Interviewer: The target is a Rieske 2Fe-2S domain-containing protein from Myxococcota: MTWHAVAKVGDVKRGDVLAVAVAGTDIVVGLDGDRYFATQRKCVHRGGDLVEGIISRGHIICPQHGWRFSTETGKTPEPSELCLVTYAVRVVEERIEVELKEGSECPPSA

The starting antibody Fv, numbered sequentially along each chain, is: VH: QVQLVQSGAEVKKPGASVKVSCKASGYTDLRFEINWVRQAPGQGLEWMGWIQVLKGETNYAQKVQGRVTMTADTSTSTAYMDLRSLRSDDTAVYYCARFVYQGGYIIDDVWGQGTTVTVSS VL: DIVMTQTPLSLSVTPGQPASISCKSSQSLLYGKGNTFFYWYLQKPGQPPQLLIYKVSTRASGVPDRFSGSGSGTDFTLKISRVEAEDVGIYYCMQAIGVTQTFGQGTKVEIK

Predicted complex (target, then binder):
């Protein structure tokens, strides 16, 4: 169990993402309505930068080709086995913390 | 023509369950979500949740979390909504809807005809 | 939960005259990247709802240009420049930020 402080609550606005490097791993931390989420920063489809992603209806949308991935599970409605790595997130004393242990059904993209 | 066709009306007693079906026809693929929205008599629309038909991923409204299960059968292109532990305030018309997204926005929609569920003692 | 409040709840209009419906959200609907996930739906008599306007002001496919939407933040308006008989029904506003969506109570539009 390895939790890393990555931001404060006020650093992440609703519907937006923040890029963070944590122990050599590039991630984004976002706020989907009232729920914090964290994913790999690089889109698994064509490598788009998810810091520019749009959050809508429980998905983060890659800016490059418009593919959507669940902010909770990393799964896509596209007919593809590609999926986005997600990480567990918690808030402790107004710190946003991320667990680098994989928290989704999706394995990391090679 | 793209259509969503729902199962017929149901009458249930409190404490029972109901399972409403929503068959998608005219589609060439299954890369969409089916949303379930209900409308109690004389009331507005209430979103209940969605299911990604191809992948089976679900998301439920908090009000019905724990009582609802949404499933899909890809071989028949049919989505299902199973609502358990029915109460009288679950009396409503239940709609399924497919939303089409662009840039994160819903830009088009297809709705089923609605299924009336009546819960009475 | 974000509450969507419509006014009026009922509207009786002389054919060919304008109509205006207001929708107010309990929280700002501004969202990341300059987005506002706000919509209008029309439910005609005996029919399921149908998307009318998305992104505050963009008409869905096939929607006549007599329908226009405007607003920002918490205050939104639907206008019908000249009401026709086919416009009768219940109009709903809807917000869809996050994973959930919330409809207003509806505004019934009738012809006098």
């Amino acid at each position: 169990m390895t939790w890393h402080a990555v931001a404060k609550v006020g650093d992440v606005k609703r519907g937006d993402v923040l890029a963070v490097a944590v122990a050599g791993t590039d991630i984004v931390v976002g706020l989907d309505g009232d729920r914090y989420f964290a994913t790999q920063r690089k889109c698994v489809h064509r490598g788009g930068d998810l810091v520019e992603g749009i959050i809508s209806r429980g998905h983060i949308i890659c800016p490059q080709h418009g593919w959507r991935f669940s902010t909770e599970t990393g799964k896509t409605p596209e007919p593809s086995e590609l999926c986005l790595v997600t990480y567990a997130v918690r808030v402790v004393e107004e710190r946003i913390e991320v667990e680098l242990k994989e928290g989704s059904e999706c394995p990391p993209s090679a | 023509q793209v259509q969503l066709v729902q199962s017929g009306a149901e009458v249930k007693k409190p404490g029972a369950s109901v399972k409403v079906s929503c068959k998608a026809s005219g589609y060439t693929d299954l890369r969409f979500e089916i949303n379930w929205v209900r409308q109690a008599p004389g009331q507005g629309l209430e979103w209940m949740g969605w299911i990604q038909v191809l992948k089976g991923e679900t998301n439920y409204a908090q009000k019905v979390q724990g009582r609802v299960t949404m499933t899909a059968d890809t071989s028949t292109s049919t989505a299902y909504m199973d609502l358990r532990s029915l109460r009288s305030d679950d009396t409503a018309v239940y709609y399924c809807a497919r939303f089409v997204y662009q840039g994160g926005y819903i830009i088009d929609d297809v709705w089923g005809q609605g299924t009336t569920v009546t819960v009475s003692s | 939960d974000i509450v969507m409040t419509q006014t009026p709840l009922s509207l009786s209009v002389t054919p060919g005259q304008p109509a205006s419906i207001s929708c107010k959200s309990s929280q700002s609907l501004l969202y990341g990247k300059g987005n506002t996930f706000f919509y209008w739906y029309l439910q005609k008599p005996g029919q399921p709802p149908q998307l009318l306007i998305y992104k505050v002001s963009t008409r869905a496919s096939g929607v006549p240009d007599r329908f226009s939407g405007s607003g920002s933040g918490t205050d939104f308006t639907l206008k019908i420049s000249r009401v026709e008989a086919e416009d009768v029904g219940i109009y709903y506003c809807m917000q869809a930020i996050g994973v959930t969506q919330t409809f207003g109570q509806g505004t019934k539009v009738e012809i006098k």

Designer: All structures and binding outcomes here are a prediction model's plausible guesses, not measurements.

Interviewer: The first step makes H:Gln52Tyr and H:Glu57Asp in the heavy chain and L:Lys33Asn in the light. The glutamine hydrogen-bonds to target His59, the glutamate to target Ser70 and Thr73, and the lysine forms a salt bridge with target Asp16. What happens?

Designer: The variant is predicted to bind much more weakly, so the start remains our reference. It cannot be placed reliably on the target, and no single edit can be blamed.

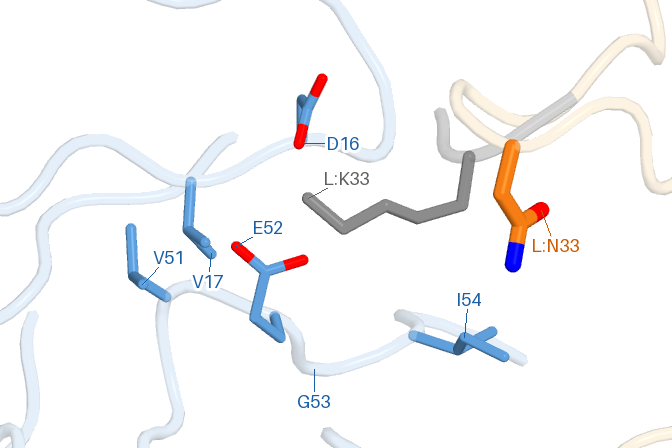
L:Lys33Asn is laid onto the earlier pose near target Asp16, Val51 and Glu52, with the old side chain gray, the new orange and target residues blue. In every panel, a dashed line is a polar contact in that particular model; the text goes by what most predictions agree on, which may be fewer bonds.

Interviewer: What about H:Gln52Tyr with H:Lys55Asp and L:Tyr31Lys? H:Lys55 hydrogen-bonds to the target backbone around Glu78, while L:Tyr31 rests against target Arg14, Gly15 and Ile55.

Designer: That is far inferior by the score, again without a dependable pose. A lysine beside target Arg14 might be repelled, but the edits are not separated.

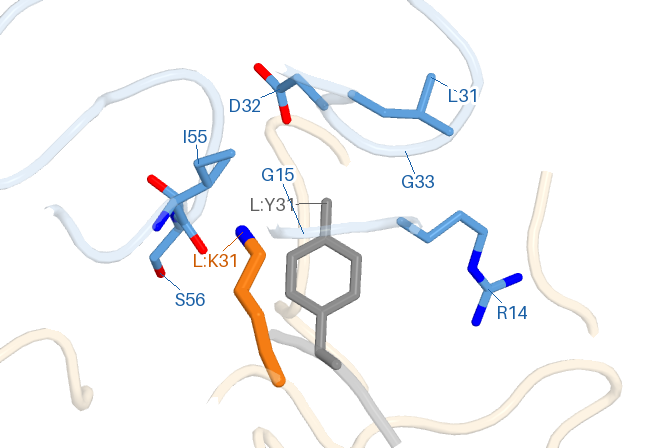
L:Tyr31Lys is overlaid on the earlier pose beside target Arg14, Gly15 and Ile55.

Interviewer: And L:Val99Trp alone? This CDR-L3 valine only grazes target Asp32, Arg57 and Gly58.

Designer: It is predicted to bind more tightly and becomes the reference. The tryptophan hydrogen-bonds to target Asp32 and lies against Arg35, Gly58 and Glu72. Its broad ring and NH donor probably engage a surface that valine hardly reaches.

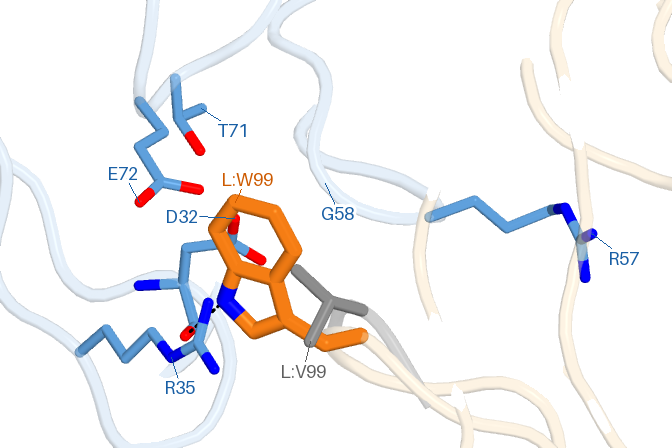
L:Val99Trp is shown with target Asp32, Arg35, Gly58 and Glu72.

Interviewer: Next come H:Asn35Glu and L:Tyr31Gln. The asparagine hydrogen-bonds to target Arg57, and the tyrosine, besides its packing, bonds to the backbone of target Gly33.

Designer: Predicted binding is much weaker. The glutamate gains a salt bridge to target Arg57, but the glutamine contacts only target Gly15. Losing the ring's wider coverage may outweigh the new charge pair.

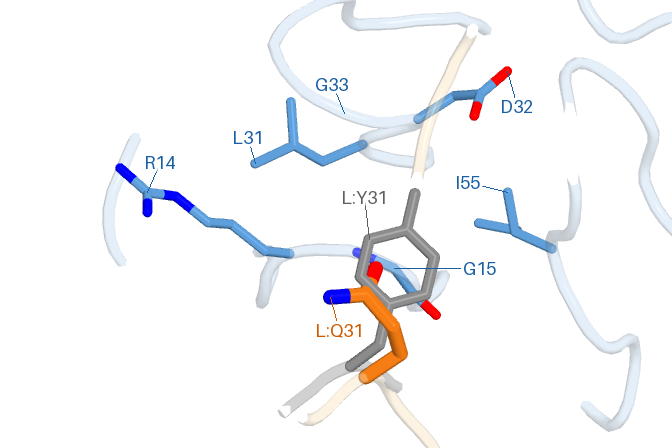
L:Tyr31Gln appears among target Arg14, Gly15, Gly33 and Ile55.

Interviewer: Suppose H:Gln52Tyr comes with H:Asp108Met. The CDR-H2 glutamine touches target His59 and Pro77, and the CDR-H3 aspartate has no lasting target contact.

Designer: This pair is superior by the score, and both edits carry forward. The pose shifts: H:Tyr52 lies against target Arg68 and Pro77, while H:Glu33 and H:Trp50 settle against target Arg57. An aromatic ring plausibly suits those arginine and proline surfaces, though the methionine, still out of steady contact, could contribute indirectly.

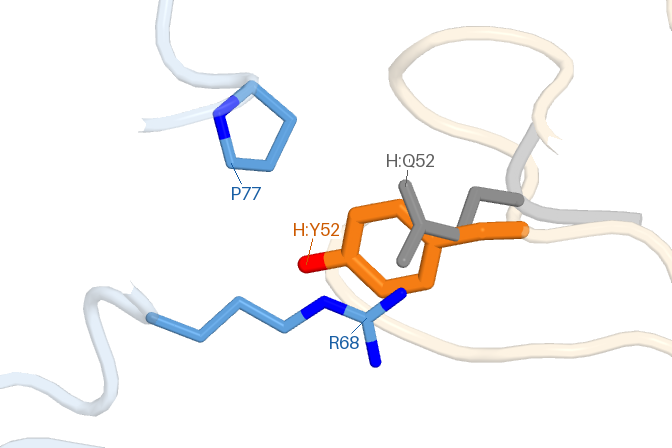
H:Gln52Tyr is shown by target Arg68 and Pro77, with the old binder laid onto the new pose.

Interviewer: How does H:Tyr105Ala fare? That tyrosine just brushes target Ile54.

Designer: It is predicted to bind more weakly. Alanine brushes the same residue, so local contacts don't explain it. Elsewhere, H:Glu57 loses a salt bridge to target Arg68 and L:Gly98 its bonds to target Arg57, suggesting that the ring supports the arrangement of the loops.

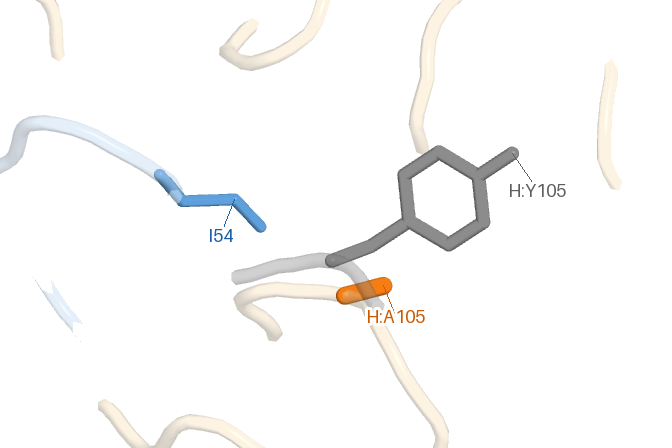
H:Tyr105Ala is drawn beside target Ile54.

Interviewer: What of H:Tyr52Gly, at the ring lying against target Arg68 and Pro77?

Designer: By the score it is far inferior, and no trustworthy pose emerges. This lone edit shows that the position matters to the prediction. Glycine presumably gives up the packing and may also loosen the loop.

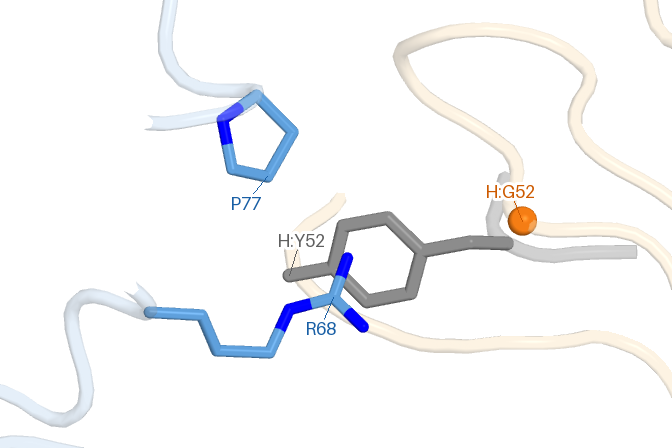
H:Tyr52Gly is shown with target Arg68 and Pro77.

Interviewer: Then take H:Tyr52His at the same site, with L:Ile97Pro, where the isoleucine skims target Arg14.

Designer: The model expects much weaker binding and leaves the placement uncertain. Histidine may be too small or polar to replace tyrosine, or proline may distort CDR-L3.

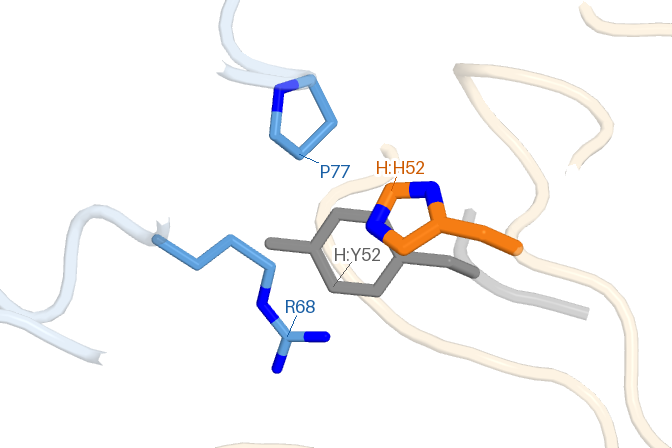
H:Tyr52His appears next to target Arg68 and Pro77.

Interviewer: Another step combines L:Leu30Asp, L:Tyr31Glu and L:Trp99Gln. The leucine grazes target Arg14, the tyrosine covers target Arg14, Gly15 and Gly33, and the tryptophan now rests on target Arg57 and Gly58.

Designer: The combination is inferior by the score. L:Glu31 forms a salt bridge with target Arg14, and the L:Asp30 backbone bonds to it too. However, the replacements lose the packing on those target glycines, and L:Lys33 loses its salt bridge. Flat rings probably suit the exposed backbone at glycines better than flexible polar side chains do.

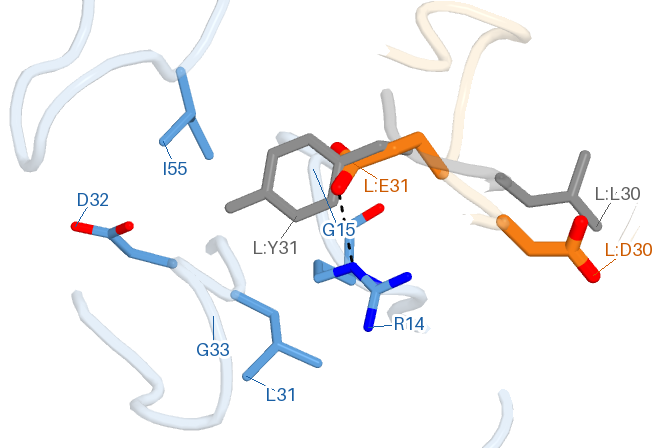
L:Tyr31Glu and L:Leu30Asp are shown near target Arg14, Gly15 and Gly33.

Interviewer: What follows from H:Arg31His, L:Gly98Ser and L:Thr100Ser? The arginine makes a salt bridge with target Glu78, and the other two hydrogen-bond through their backbones to target Arg57.

Designer: This variant is predicted to bind far more weakly, with no reliable pose to inspect. A shorter, mostly neutral histidine would likely forfeit the salt bridge, and replacing glycine could strain the loop, but their shares are unknown.

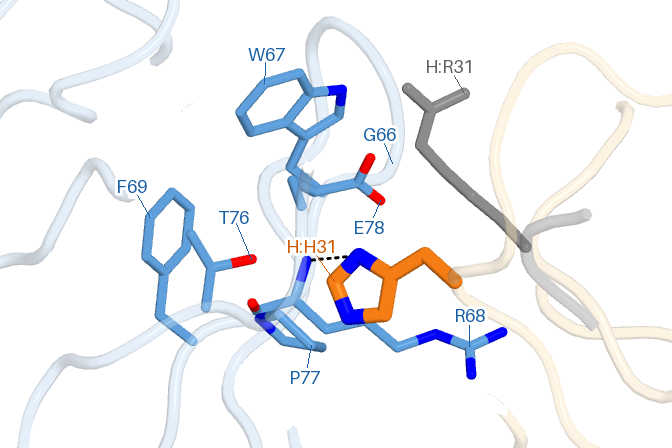
H:Arg31His is drawn with target Arg68, Pro77 and Glu78.

Interviewer: And H:Gly104Tyr, where the glycine lightly touches target Ile54?

Designer: It is far inferior by the score. Tyrosine adds packing against target Ile54 and Pro63, while L:Thr100 loses its bond to target Arg57. The contacts hardly explain so large a drop, though the bulk may disturb CDR-H3.

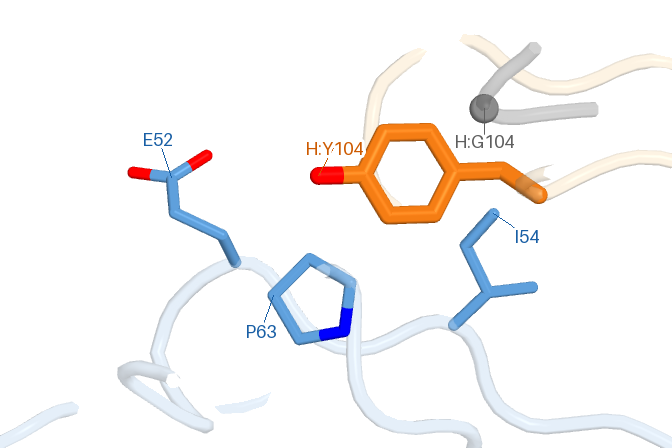
H:Gly104Tyr appears with target Glu52, Ile54 and Pro63.

Interviewer: Consider H:Lys55Asp, H:Ile106Leu and L:Gln101Asn. The lysine now leans on target Pro77, the isoleucine skims target Ile54, Ser56 and Ile61, and the glutamine hydrogen-bonds to target Arg57.

Designer: The result is predicted to bind more tightly, so all three edits enter the reference. Aspartate and leucine keep their predecessors' contacts, while asparagine scarcely reaches target Arg57. Elsewhere, H:Tyr52 gains a hydrogen bond to target Arg68 and H:Tyr101 meets target Pro63, although salt bridges to target Arg68 and Asp16 disappear. The benefit may be indirect and cannot be assigned to one edit.

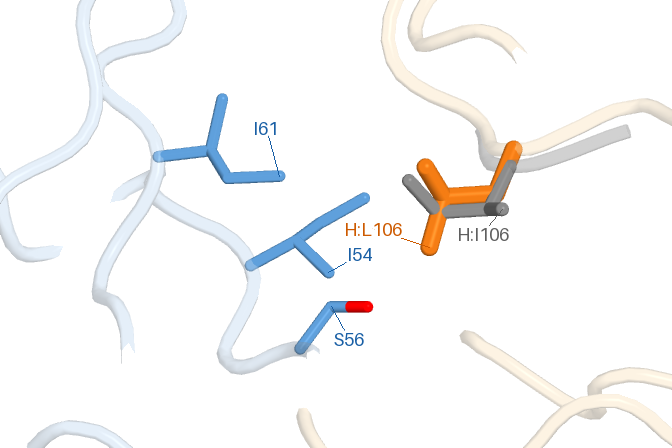
H:Ile106Leu is shown beside target Ile54, Ser56 and Ile61.

Interviewer: How about H:Asp55Trp, L:Tyr31Asn and L:Trp99Asp? The aspartate touches target Pro77, the tyrosine target Arg14, Gly15 and Ile55, and the tryptophan target Arg57 and Gly58.

Designer: Computed binding is much weaker. H:Trp55 spreads over target Lys75 to Pro77, but L:Asn31 only bonds to target Gly15. L:Asp99 hardly meets target Arg57, and its neighbours lose backbone bonds to that arginine. Removing the light-chain rings is again a likely cause.

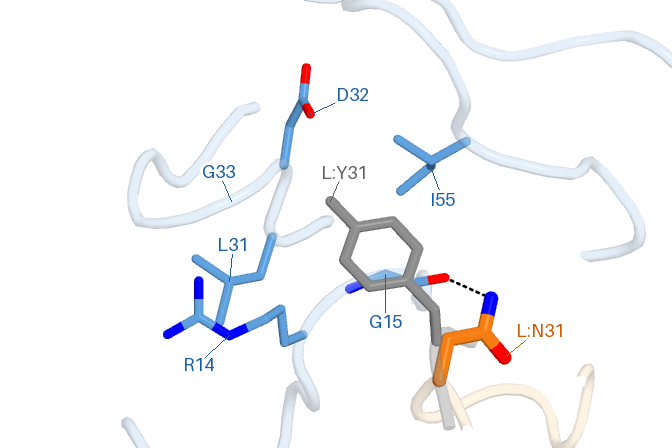
L:Tyr31Asn is drawn among target Arg14, Gly15, Gly33 and Ile55.

Interviewer: What does H:Gly104Ala do, back at the glycine that grazes target Ile54?

Designer: The score is essentially unchanged, and the reference keeps glycine. Alanine makes no persistent target contact. The L:Thr100 bond vanishes here too, so tyrosine's penalty at this position more likely reflects its size than that lost bond.

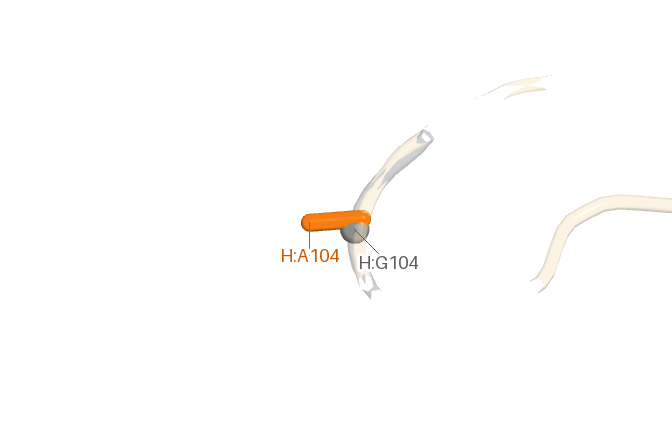
H:Gly104Ala is shown with no target residue near enough to draw.

Interviewer: And H:Tyr101Phe with L:Trp99Leu? The tyrosine lies across target Ile54, Ile61, Pro63 and Gly66, and the tryptophan across target Arg57 and Gly58.

Designer: That variant is predicted to bind more weakly. Phenylalanine loses target Gly66 and leucine loses target Gly58, with their other contacts intact. Either the missing hydroxyl or the missing indole ring could be responsible.

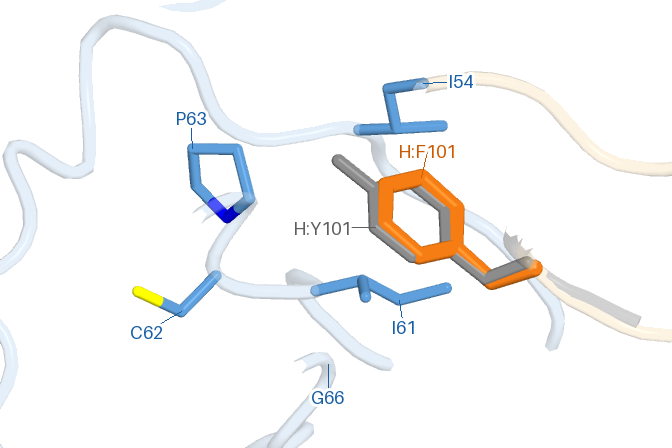
H:Tyr101Phe appears with target Ile54, Ile61, Pro63 and Gly66.

Interviewer: Which design ranks highest overall?

Designer: The one carrying H:Gln52Tyr, H:Lys55Asp, H:Ile106Leu, H:Asp108Met, L:Val99Trp and L:Gln101Asn. It has a confidently modelled interface and is predicted to bind far more tightly than the start: VH: QVQLVQSGAEVKKPGASVKVSCKASGYTDLRFEINWVRQAPGQGLEWMGWIYVLDGETNYAQKVQGRVTMTADTSTSTAYMDLRSLRSDDTAVYYCARFVYQGGYLIMDVWGQGTTVTVSS VL: DIVMTQTPLSLSVTPGQPASISCKSSQSLLYGKGNTFFYWYLQKPGQPPQLLIYKVSTRASGVPDRFSGSGSGTDFTLKISRVEAEDVGIYYCMQAIGWTNTFGQGTKVEIK

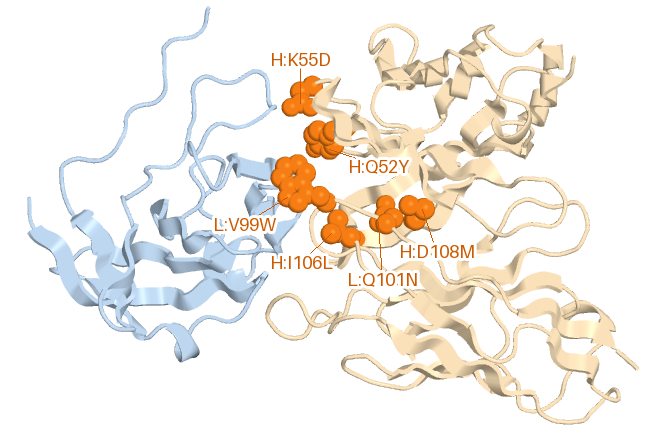
The whole final complex shows the target in pale blue, the binder in pale orange and side chains that differ from the start as orange spheres.

Interviewer: So what does this target want from a binder?

Designer: The predictions favor aromatic side chains against its arginines, prolines and glycines. Single edits support L:Trp99 over target Arg57 and Gly58, and H:Tyr52 against target Arg68 and Pro77. Evidence for L:Tyr31 by target Arg14 and Gly15, and for H:Tyr101 on the hydrophobic patch around target Ile61, comes only from combined edits.

The favored design also surrounds target Arg57 with an acidic H:Glu33, the rings of H:Trp50 and H:Phe99, and the CDR-L3 backbone, while a basic H:Arg31 pairs with target Glu78. The predictions favor keeping H:Tyr105 despite its slight contact, and a small residue at H:104. They argue against bulk there, and against trading the interface rings for polar side chains, even when a salt bridge appears in return.